The surface this binder covers is one face of BolA, a cell division protein from a Porticoccaceae bacterium. A run of strand lies at its middle, a helix borders one side, and loops close off the other. The binder is an antibody Fv, with a heavy and a light chain; residues are numbered sequentially along each chain as shown.

Target sequence: MNQNEINDLLNSNFKNSVIKVTLKDSYCNIFIASDQFKGLSKLKCQQLVYSYISEQIASGSIHAVDLKLMTLQEYRNEDSPK

Starting binder, heavy then light: VH: QVQLVQSGAEVKKPGASVKVSCKASGYTFTDHLMHWVRQAPGQGLEWMGRINLGSGTTKYAPRLQDRVTMTRDTSTSTVYMELSSLRSEDTAVYYCASRGVLTDYWGQGTTVTVSS VL: DVVMTQSPLSLPVTLGQPASISCKSSQSLLDGWDRTNLNWFQQRPGQSPRRLIYQIALRFPGVPDRFSGSGSGTDFTLKISRVEAEDVGVYYCLQSLQNADLFGQGTRLEIK

Backbone model:
């Protein structure tokens, strides 16, 4: 499993969204700004992301995942790294 | 399924080395990571390091990196942890653990006793 | 250098009552990332550890729903809604970083 596979799955499931994926040394960082998170709790946002990549993270080859999830409005309003 | 079976208990003198084995079965060995975690008597868990079973790439805890070596043998599906220059403080139960985000498999533990 | 600090370290609880365990990471949020790779483990007496919670709040398969996790940033909590006798053991938080896994000191849960 590789970074491109995760990136492709997320892009196909998060339309009109800002997505950045890095995978290094089995450590995965995922940034998503998307309107699909509107009205969801932090927990539900995480569950939504994992529902799209569950097969990939179930394989045992990813050590850890860090998430940075927000709405597009939050992204435009925040002084976030791009 | 998945089973991690560790080698038997060891008694060592200070200054010696110990090599603990962990044999994995029930999954595709090279698709996984293997962690080593130890626990001194009455103490908490201490992460020692991990090895990527496909690439052989290792990460070690900074406190142990001068004394620990982790290797694997893909032909026998076995992982090894070697700890050198043993001291009494290294007396512990040593666990192998094949952990990913959604996987959690642990060996039965190997007791290593370091005494004069 | 990141340290995971648990409190309390010893937690006597009456059967059927709730229990709460805190875990705090010393890592600041310098890059704005949510540290979602926070896990909770249980170690029953004489057994290997097992995972209860992953990603702060998601229950691992087979874990009873009386266990719940919460938190964000640097502050995380494991709750047991009604303690049962089988819950006796030591509970560890774990935060996985790129170069290290960081266990908390452990919280020993006992029936008083």

The structures and the outcomes below are all computed, by predicting each complex and scoring its binding interface; nothing here is measured.

In the starting model, the heavy chain sits over target loop residues D25, S26 and S61 to H63, and reaches I57 and A58 at the end of a helix. The light chain lies along target strand residues N29 to F31 and V65 to K68, and its second loop meets L43, Q47 and Y50 on another helix. The face is mixed: greasy patches at I57, I62, A64 and L67, acidic spots at D25 and D66, basic ones at K42 and K68. The starting design is the first current lead, and each candidate is compared with the lead of its moment.

## Candidate 1: heavy H35S

With heavy H35S, the association of this binder with the target is predicted to improve. The candidate becomes the current lead. Residue 35 sits in CDR-H1, and both the old histidine and the new serine make only marginal contact with target H63. The changes fall around it: heavy H32 now hydrogen-bonds to the backbone of G60 and heavy V101 reaches V65, while heavy R50 loses its bond to the backbone of D25. Perhaps the smaller serine lets its neighbors resettle, but the contacts do not settle the matter.

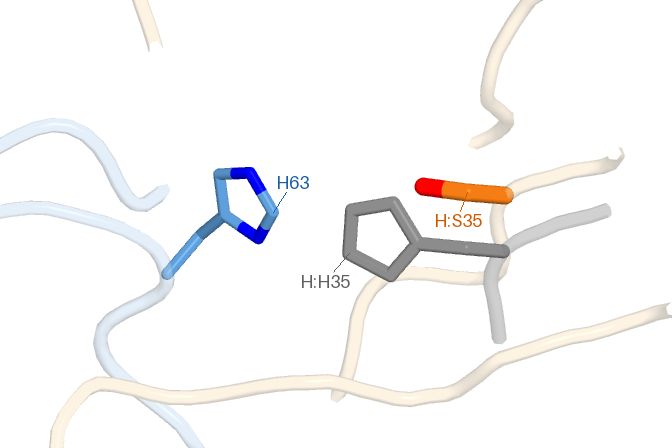
Heavy H35S beside target H63, with the old side chain in gray, the new one in orange and the target in blue. Dashes in these pictures mark polar contacts in a single prediction; the description keeps to bonds found in a majority of the models.

## Candidate 2: heavy V101W

The predicted affinity flag for heavy V101W reads down, so the current lead stays. In CDR-H3, V101 nestles against target I57, I62, A64 and V65 and pairs backbone to backbone with I62. The tryptophan keeps I57 and V65 and adds Y50 and S54, but gives up I62, A64 and the backbone pairing. Nearby, heavy L102 also loses its contacts with I57. A likely reason is size: the large ring seems to displace the loop from a spot that a small greasy side chain fits.

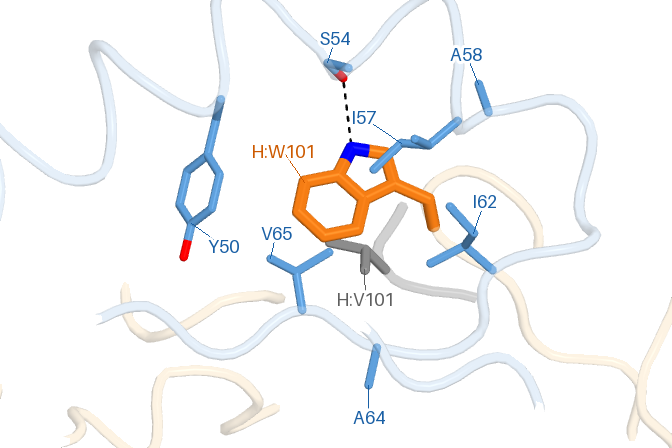
Heavy V101W, drawn with target residues Y50, S54, I57, A58, I62, A64 and V65.

## Candidate 3: heavy H32L / heavy N52R / light D34W

Relative to the current lead, heavy H32L, heavy N52R and light D34W together make a poorer binder of the target, by prediction. The lead is unchanged. In CDR-H1, L32 drops the contact H32 has with G60. In CDR-H2, R52 does the opposite and gains a salt bridge with D25 and a hydrogen bond to S26. In CDR-L1, W34 leans on K68, where D34 has slight contact with K42, D66 and L67. The new salt bridge evidently does not rescue the set, but nothing here separates the three replacements.

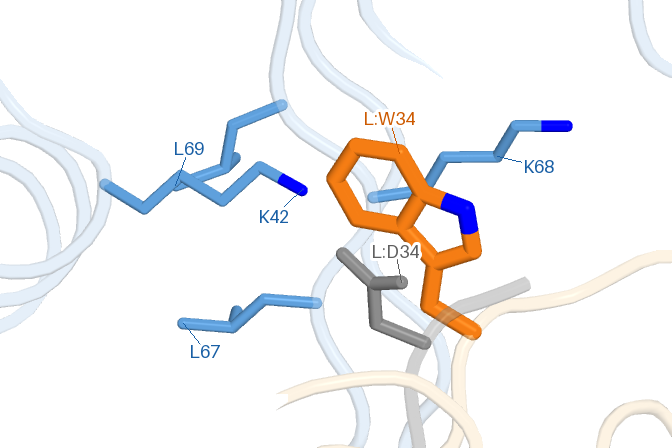
Light D34W from this candidate, with target residues K42, L67, K68 and L69.

## Candidate 4: light S96R

In the event of light S96R, predicted affinity for the target will probably decrease, and by a large margin. The current lead remains. S96, in CDR-L3, is a small residue lightly touching target Y27, H63 and A64. The arginine cannot be placed with confidence in the model, so its contacts cannot be read. A fair inference is that a long, charged side chain is poorly suited to a close spot beside the small, nonpolar A64.

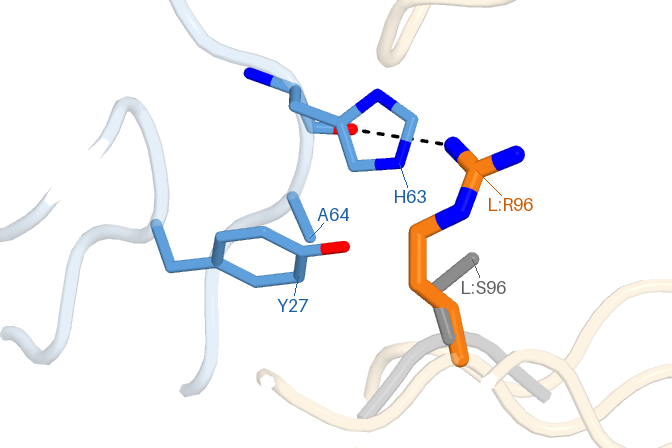
Light S96R, drawn with target residues Y27, H63 and A64.

## Candidate 5: heavy N52F

Here heavy N52F keeps predicted binding about steady, and the current lead is not replaced. In CDR-H2, N52 has only faint contact with target D25 and S26. The phenylalanine lies more firmly against D25, while heavy L33 next to it loses S26. The two shifts may roughly cancel. An aromatic ring offers D25 surface but no charge to answer its own, which could explain why the firmer contact brings no clear gain.

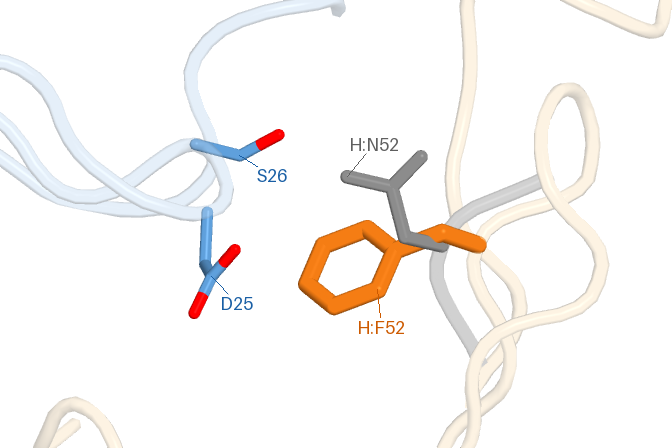
Heavy N52F, drawn with target residues D25 and S26.

## Candidate 6: heavy D31E

With heavy D31E, the association of this binder with the target is predicted to hold at about the same level. The lead does not change. Residue 31, in CDR-H1, brushes target S61 before and after. Over on the light chain, W33, T36 and N37 lose some contacts with D66 and V65, yet the outcome barely moves. Glutamate keeps the negative charge of aspartate and adds only a little length, which is probably why the replacement is tolerated.

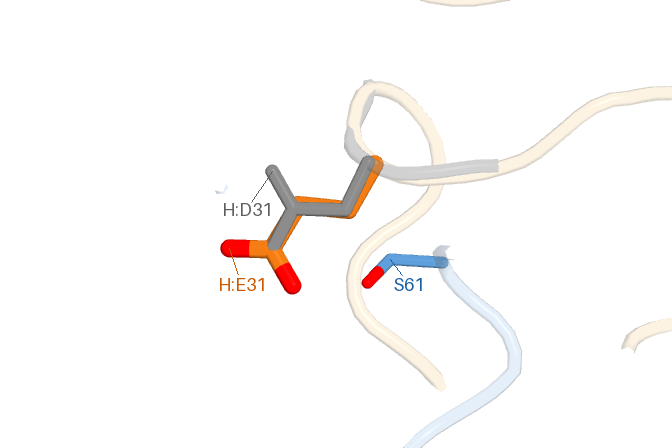
Heavy D31E, drawn with target residue S61.

## Candidate 7: light T36V

The predicted affinity flag for light T36V reads flat, and the current lead carries on. In CDR-L1, the T36 side chain hydrogen-bonds to the backbone of target V65 and L67, its own backbone bonds to D66, and it rests on L67. Valine is close to threonine in size but has no hydroxyl; those hydrogen bonds go, and the contact with L67 stays. The retained greasy contact may make up for the lost polar ones.

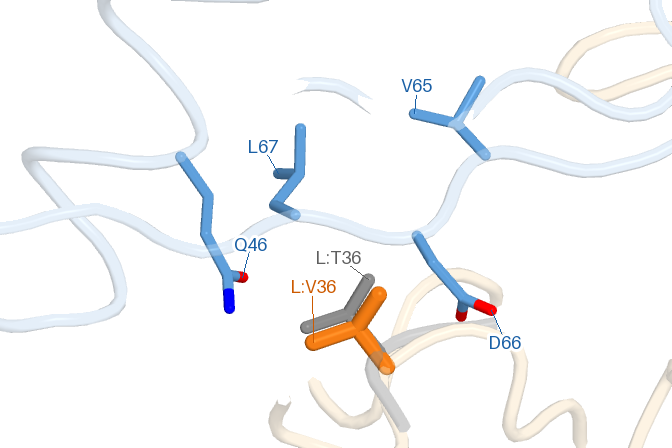
Light T36V, drawn with target residues Q46, V65, D66 and L67.

## Candidate 8: heavy D31Q / heavy L102Y / light D34W

Relative to the current lead, heavy D31Q, heavy L102Y and light D34W together are predicted to make a poorer binder of the target. The lead is kept. Q31 grazes S59, G60 and S61. In CDR-H3, Y102 still covers I57 and A58 and adds S54, but loses the backbone pairing with I57. W34 lies on K42 and K68, while its neighbor light W33 lets go of D66 and L67. Both light aspartate and heavy aspartate give up a negative charge here, and the blame cannot be divided among the three.

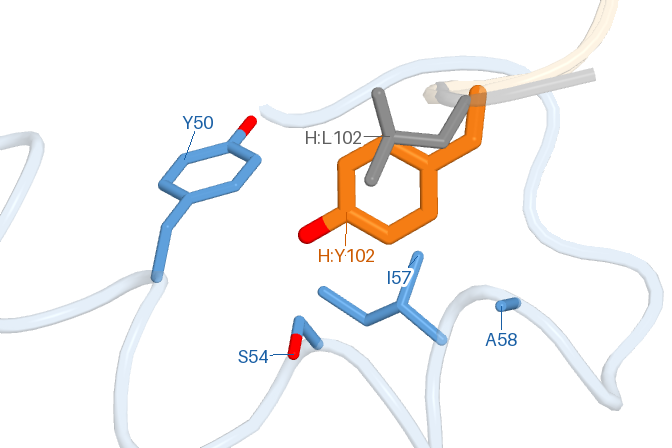
Heavy L102Y from this candidate, with target residues Y50, S54, I57 and A58.

## Candidate 9: heavy D31R

In the event of heavy D31R, predicted affinity for the target will probably decrease sharply. The current lead stays in place. The aspartate in CDR-H1 makes only slight contact with target S61, and the arginine has no position the model is sure of. The lost contact is too small to account for such a drop. Reversing the charge and adding bulk is the likelier cause, since glutamate, which keeps the charge, is tolerated at this position.

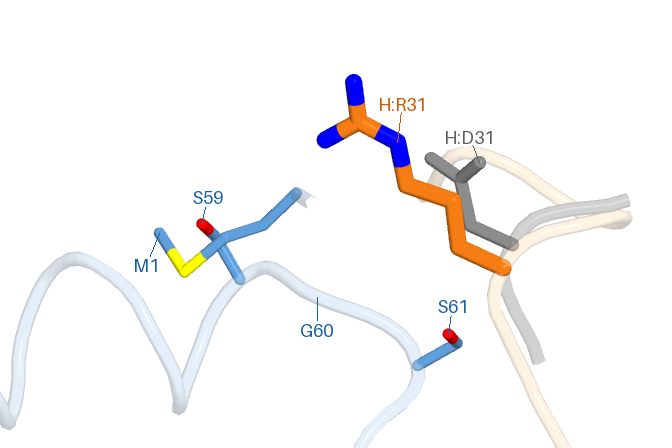
Heavy D31R, drawn with target residues M1, S59, G60 and S61.

## Candidate 10: light S96I

Here light S96I raises predicted binding, and the candidate becomes the current lead. The serine in CDR-L3 has light contact with target Y27, H63 and A64; the isoleucine settles against A64. The likely reason is simple: a greasy, medium-sized side chain suits a small nonpolar neighbor better than a short polar one does.

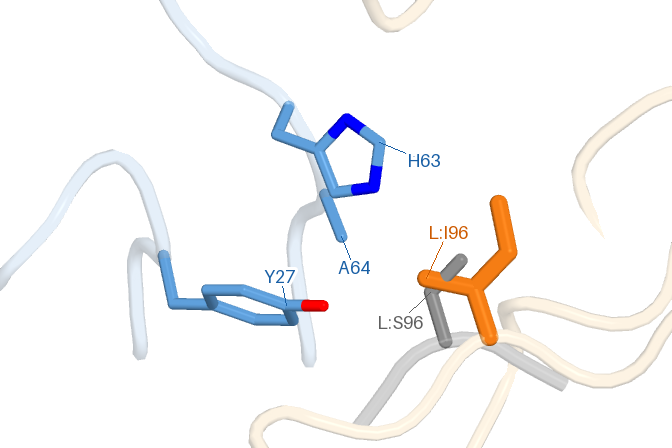
Light S96I, drawn with target residues Y27, H63 and A64.

## Candidate 11: heavy T103K / light W33K / light L97F

With heavy T103K, light W33K and light L97F together, the association of this binder with the target is predicted to deteriorate badly. The current lead holds its place. T103 in CDR-H3 covers G60, W33 in CDR-L1 spreads over N29, I30, D66, L67 and K68, and L97 in CDR-L3 has slight contact with Y27. None of the three new side chains is placed reliably. W33 has the most contact to lose, and lysine brings a positive charge near K68, but the trial does not isolate it.

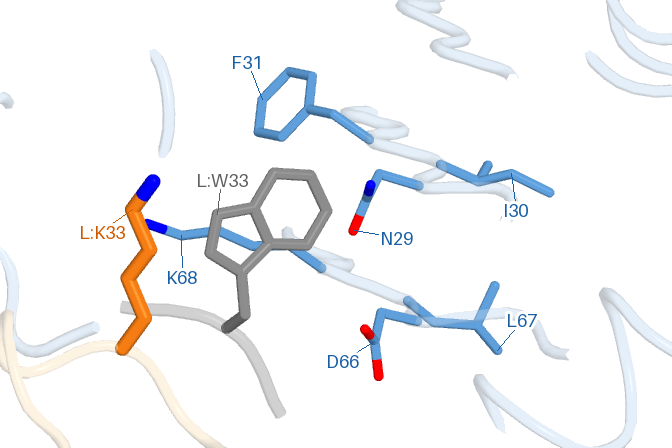
Light W33K from this candidate, with target residues N29, I30, F31, D66, L67 and K68.

## Candidate 12: heavy N52F / light L29K / light T36V

The predicted affinity flag for heavy N52F, light L29K and light T36V reads up, and the trio is carried forward as the current lead. F52 trades a hydrogen bond to D25 for broader contact with D25 and S26. V36 gives up a hydrogen bond to the backbone of V65 and rests on L67. Residue 29 touches nothing steadily, before or after. Elsewhere, heavy S55 and T57 now meet D25, while heavy R50 loses its salt bridge there. N52F and T36V were each about neutral alone on an earlier lead, so the gain belongs to the set, and its source stays open.

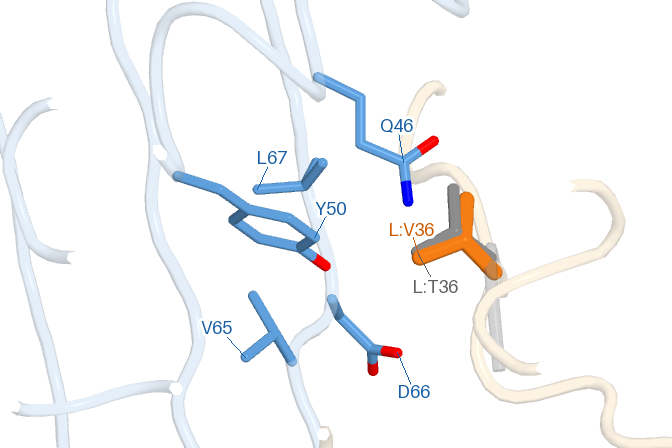
Light T36V from this candidate, with target residues Q46, Y50, V65, D66 and L67.

## Candidate 13: light D34G

Relative to the current lead, light D34G makes a far poorer binder of the target, by prediction. The lead remains. In this lead, D34 in CDR-L1 forms a salt bridge with target K42 and pairs backbone to backbone with L67. Glycine has no side chain to offer, and only faint contact with L67 and K68 is left. The neighboring salt bridge from light R35 to D66 goes as well. Losing the negative charge opposite K42 is the plainest explanation.

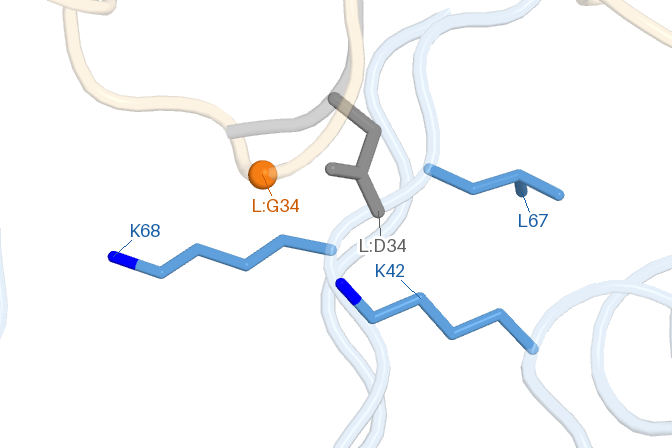
Light D34G, drawn with target residues K42, L67 and K68.

## Candidate 14: light L58V

In the event of light L58V, predicted affinity for the target will probably decrease, and the current lead is kept. L58, in CDR-L2, covers target L43, Q47 and Y50 on the helix. Valine, a shorter side chain, only skims L43 and Q47 and no longer reaches Y50. The simplest inference is lost greasy surface, though light I96 also loses its backbone bond to Y27.

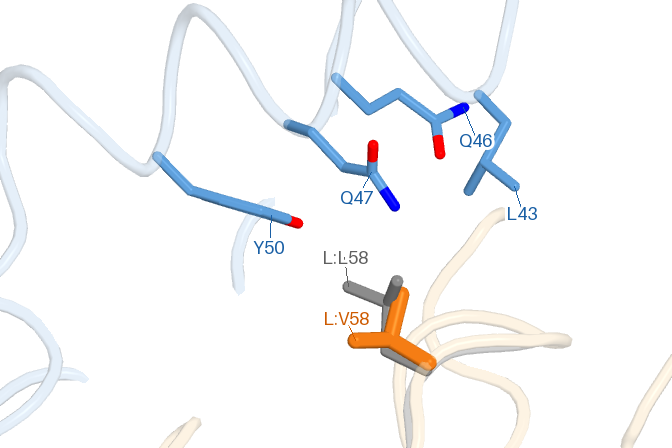
Light L58V, drawn with target residues L43, Q46, Q47 and Y50.

## Candidate 15: light W33K / light N37W / light L97V

Here light W33K, light N37W and light L97V together lower predicted binding by a large margin. The current lead stands. K33 has no lasting contact with the target, whereas W33 covers N29, I30, F31, D66, L67 and K68. W37 keeps its bond to the backbone of V65 and gains surface on Y27 and D66, but loses the hydrogen bond to D66. V97 loses a slight touch on Y27. The vanished tryptophan surface is the largest direct loss, which makes it a suspect rather than a proven cause.

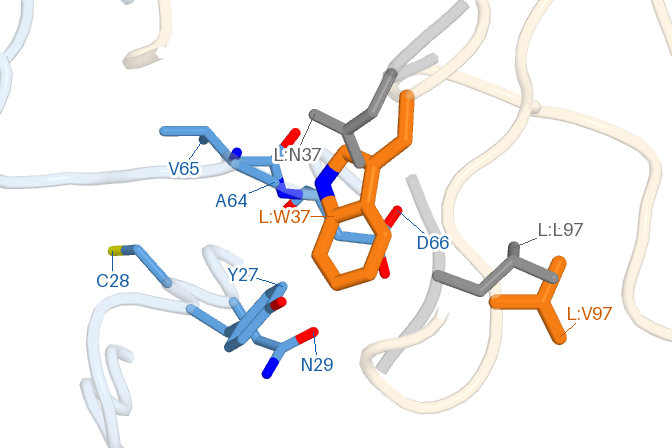
Light N37W and light L97V from this candidate, with target residues Y27, C28, N29, A64, V65 and D66.

## Candidate 16: light R35Y

With light R35Y, the association of this binder with the target is predicted to hold about level, so the current lead is not replaced. R35, in CDR-L1, has a salt bridge with target D66. The tyrosine abandons it, then spreads over K42, Q46, L67 and L69, with a hydrogen bond to the backbone of K42. It seems that aromatic surface can stand in for the charge pair here, without improving on it.

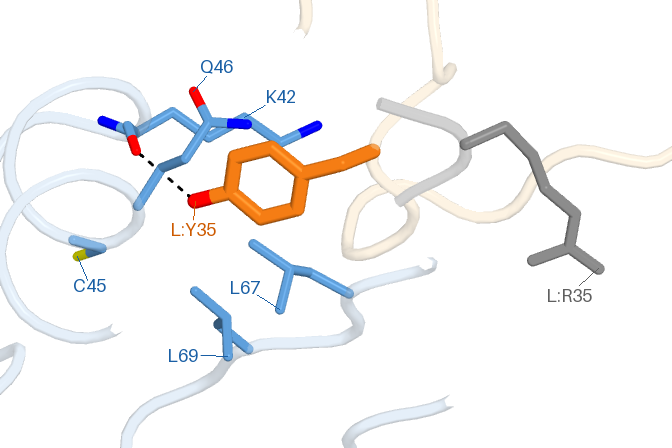
Light R35Y, with the old binder laid onto the new pose and target residues K42, C45, Q46, L67 and L69 drawn.

## Candidate 17: light I96N

The predicted affinity flag for light I96N reads sharply down, and the current lead is unchanged. I96, in CDR-L3, rests on target A64 and its backbone hydrogen-bonds to Y27. Asparagine turns to H63 and loses both. Its polar side chain probably makes a poor partner for A64, and a new hydrogen bond from light D101 to H63 does not offset the loss.

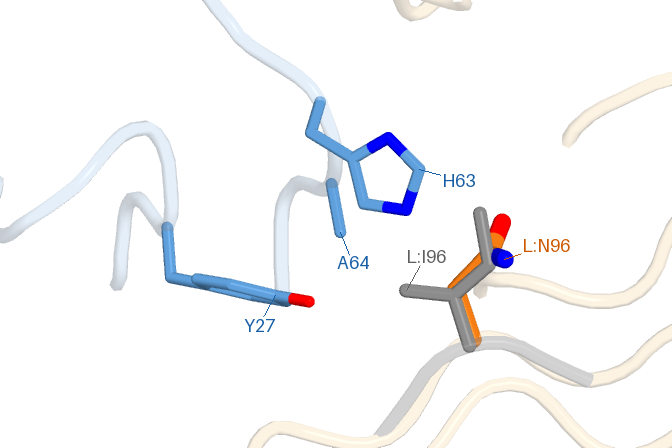
Light I96N, drawn with target residues Y27, H63 and A64.

## The final lead

The best design overall is candidate 12. It carries heavy H35S and N52F with light L29K, T36V and S96I, and is predicted to bind far better than the starting design. Its modeled interface is held with moderate confidence.

Final binder, heavy then light: VH: QVQLVQSGAEVKKPGASVKVSCKASGYTFTDHLMSWVRQAPGQGLEWMGRIFLGSGTTKYAPRLQDRVTMTRDTSTSTVYMELSSLRSEDTAVYYCASRGVLTDYWGQGTTVTVSS VL: DVVMTQSPLSLPVTLGQPASISCKSSQSKLDGWDRVNLNWFQQRPGQSPRRLIYQIALRFPGVPDRFSGSGSGTDFTLKISRVEAEDVGVYYCLQILQNADLFGQGTRLEIK

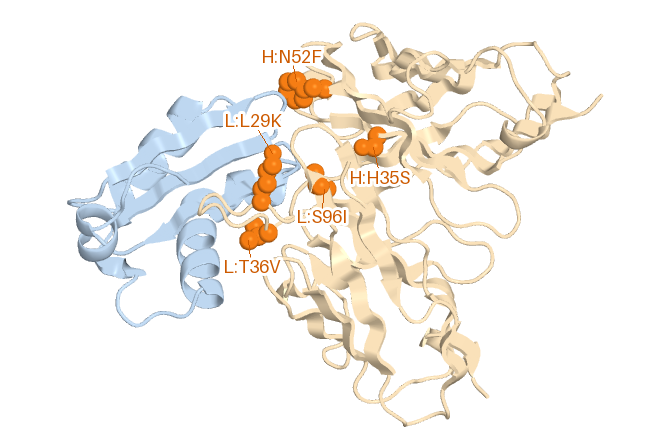
The whole final complex, with the target in pale blue, the binder in pale orange and the side chains that differ from the start as orange spheres.

## What this target wants from a binder

The predictions favor a light chain that does much of the work along the target's central strands. Position 96 gives the clearest lesson: beside A64, isoleucine is favored over serine, while arginine and asparagine are both strongly disfavored. At 34, an aspartate facing K42 is worth keeping; glycine costs a great deal, and tryptophan appears only in groups that fare worse. At 58, leucine is preferred to valine against L43, Q47 and Y50. The broad tryptophan at 33 looks valuable, but lysine there was tried only alongside other replacements.

Some light positions are more forgiving. Near D66 and L67, position 35 accepts arginine or tyrosine, and position 36 accepts threonine or valine.

On the heavy chain, the predictions favor a compact greasy residue at 101, where valine fits among I57, I62 and A64 and tryptophan does not. Position 31 is best left acidic: glutamate is tolerated and arginine is strongly disfavored, while glutamine was seen only in a poorer group. At 52, over D25, asparagine and phenylalanine come out about even alone, and phenylalanine is part of the final set. Serine at 35 helps, for reasons the contacts leave unclear.

What to avoid, then, is bulk at heavy 101, positive charge at heavy 31, and polar or charged replacements for light I96. A new salt bridge is no guarantee either: the one that heavy R52 makes with D25 comes in a group that is predicted to bind less well.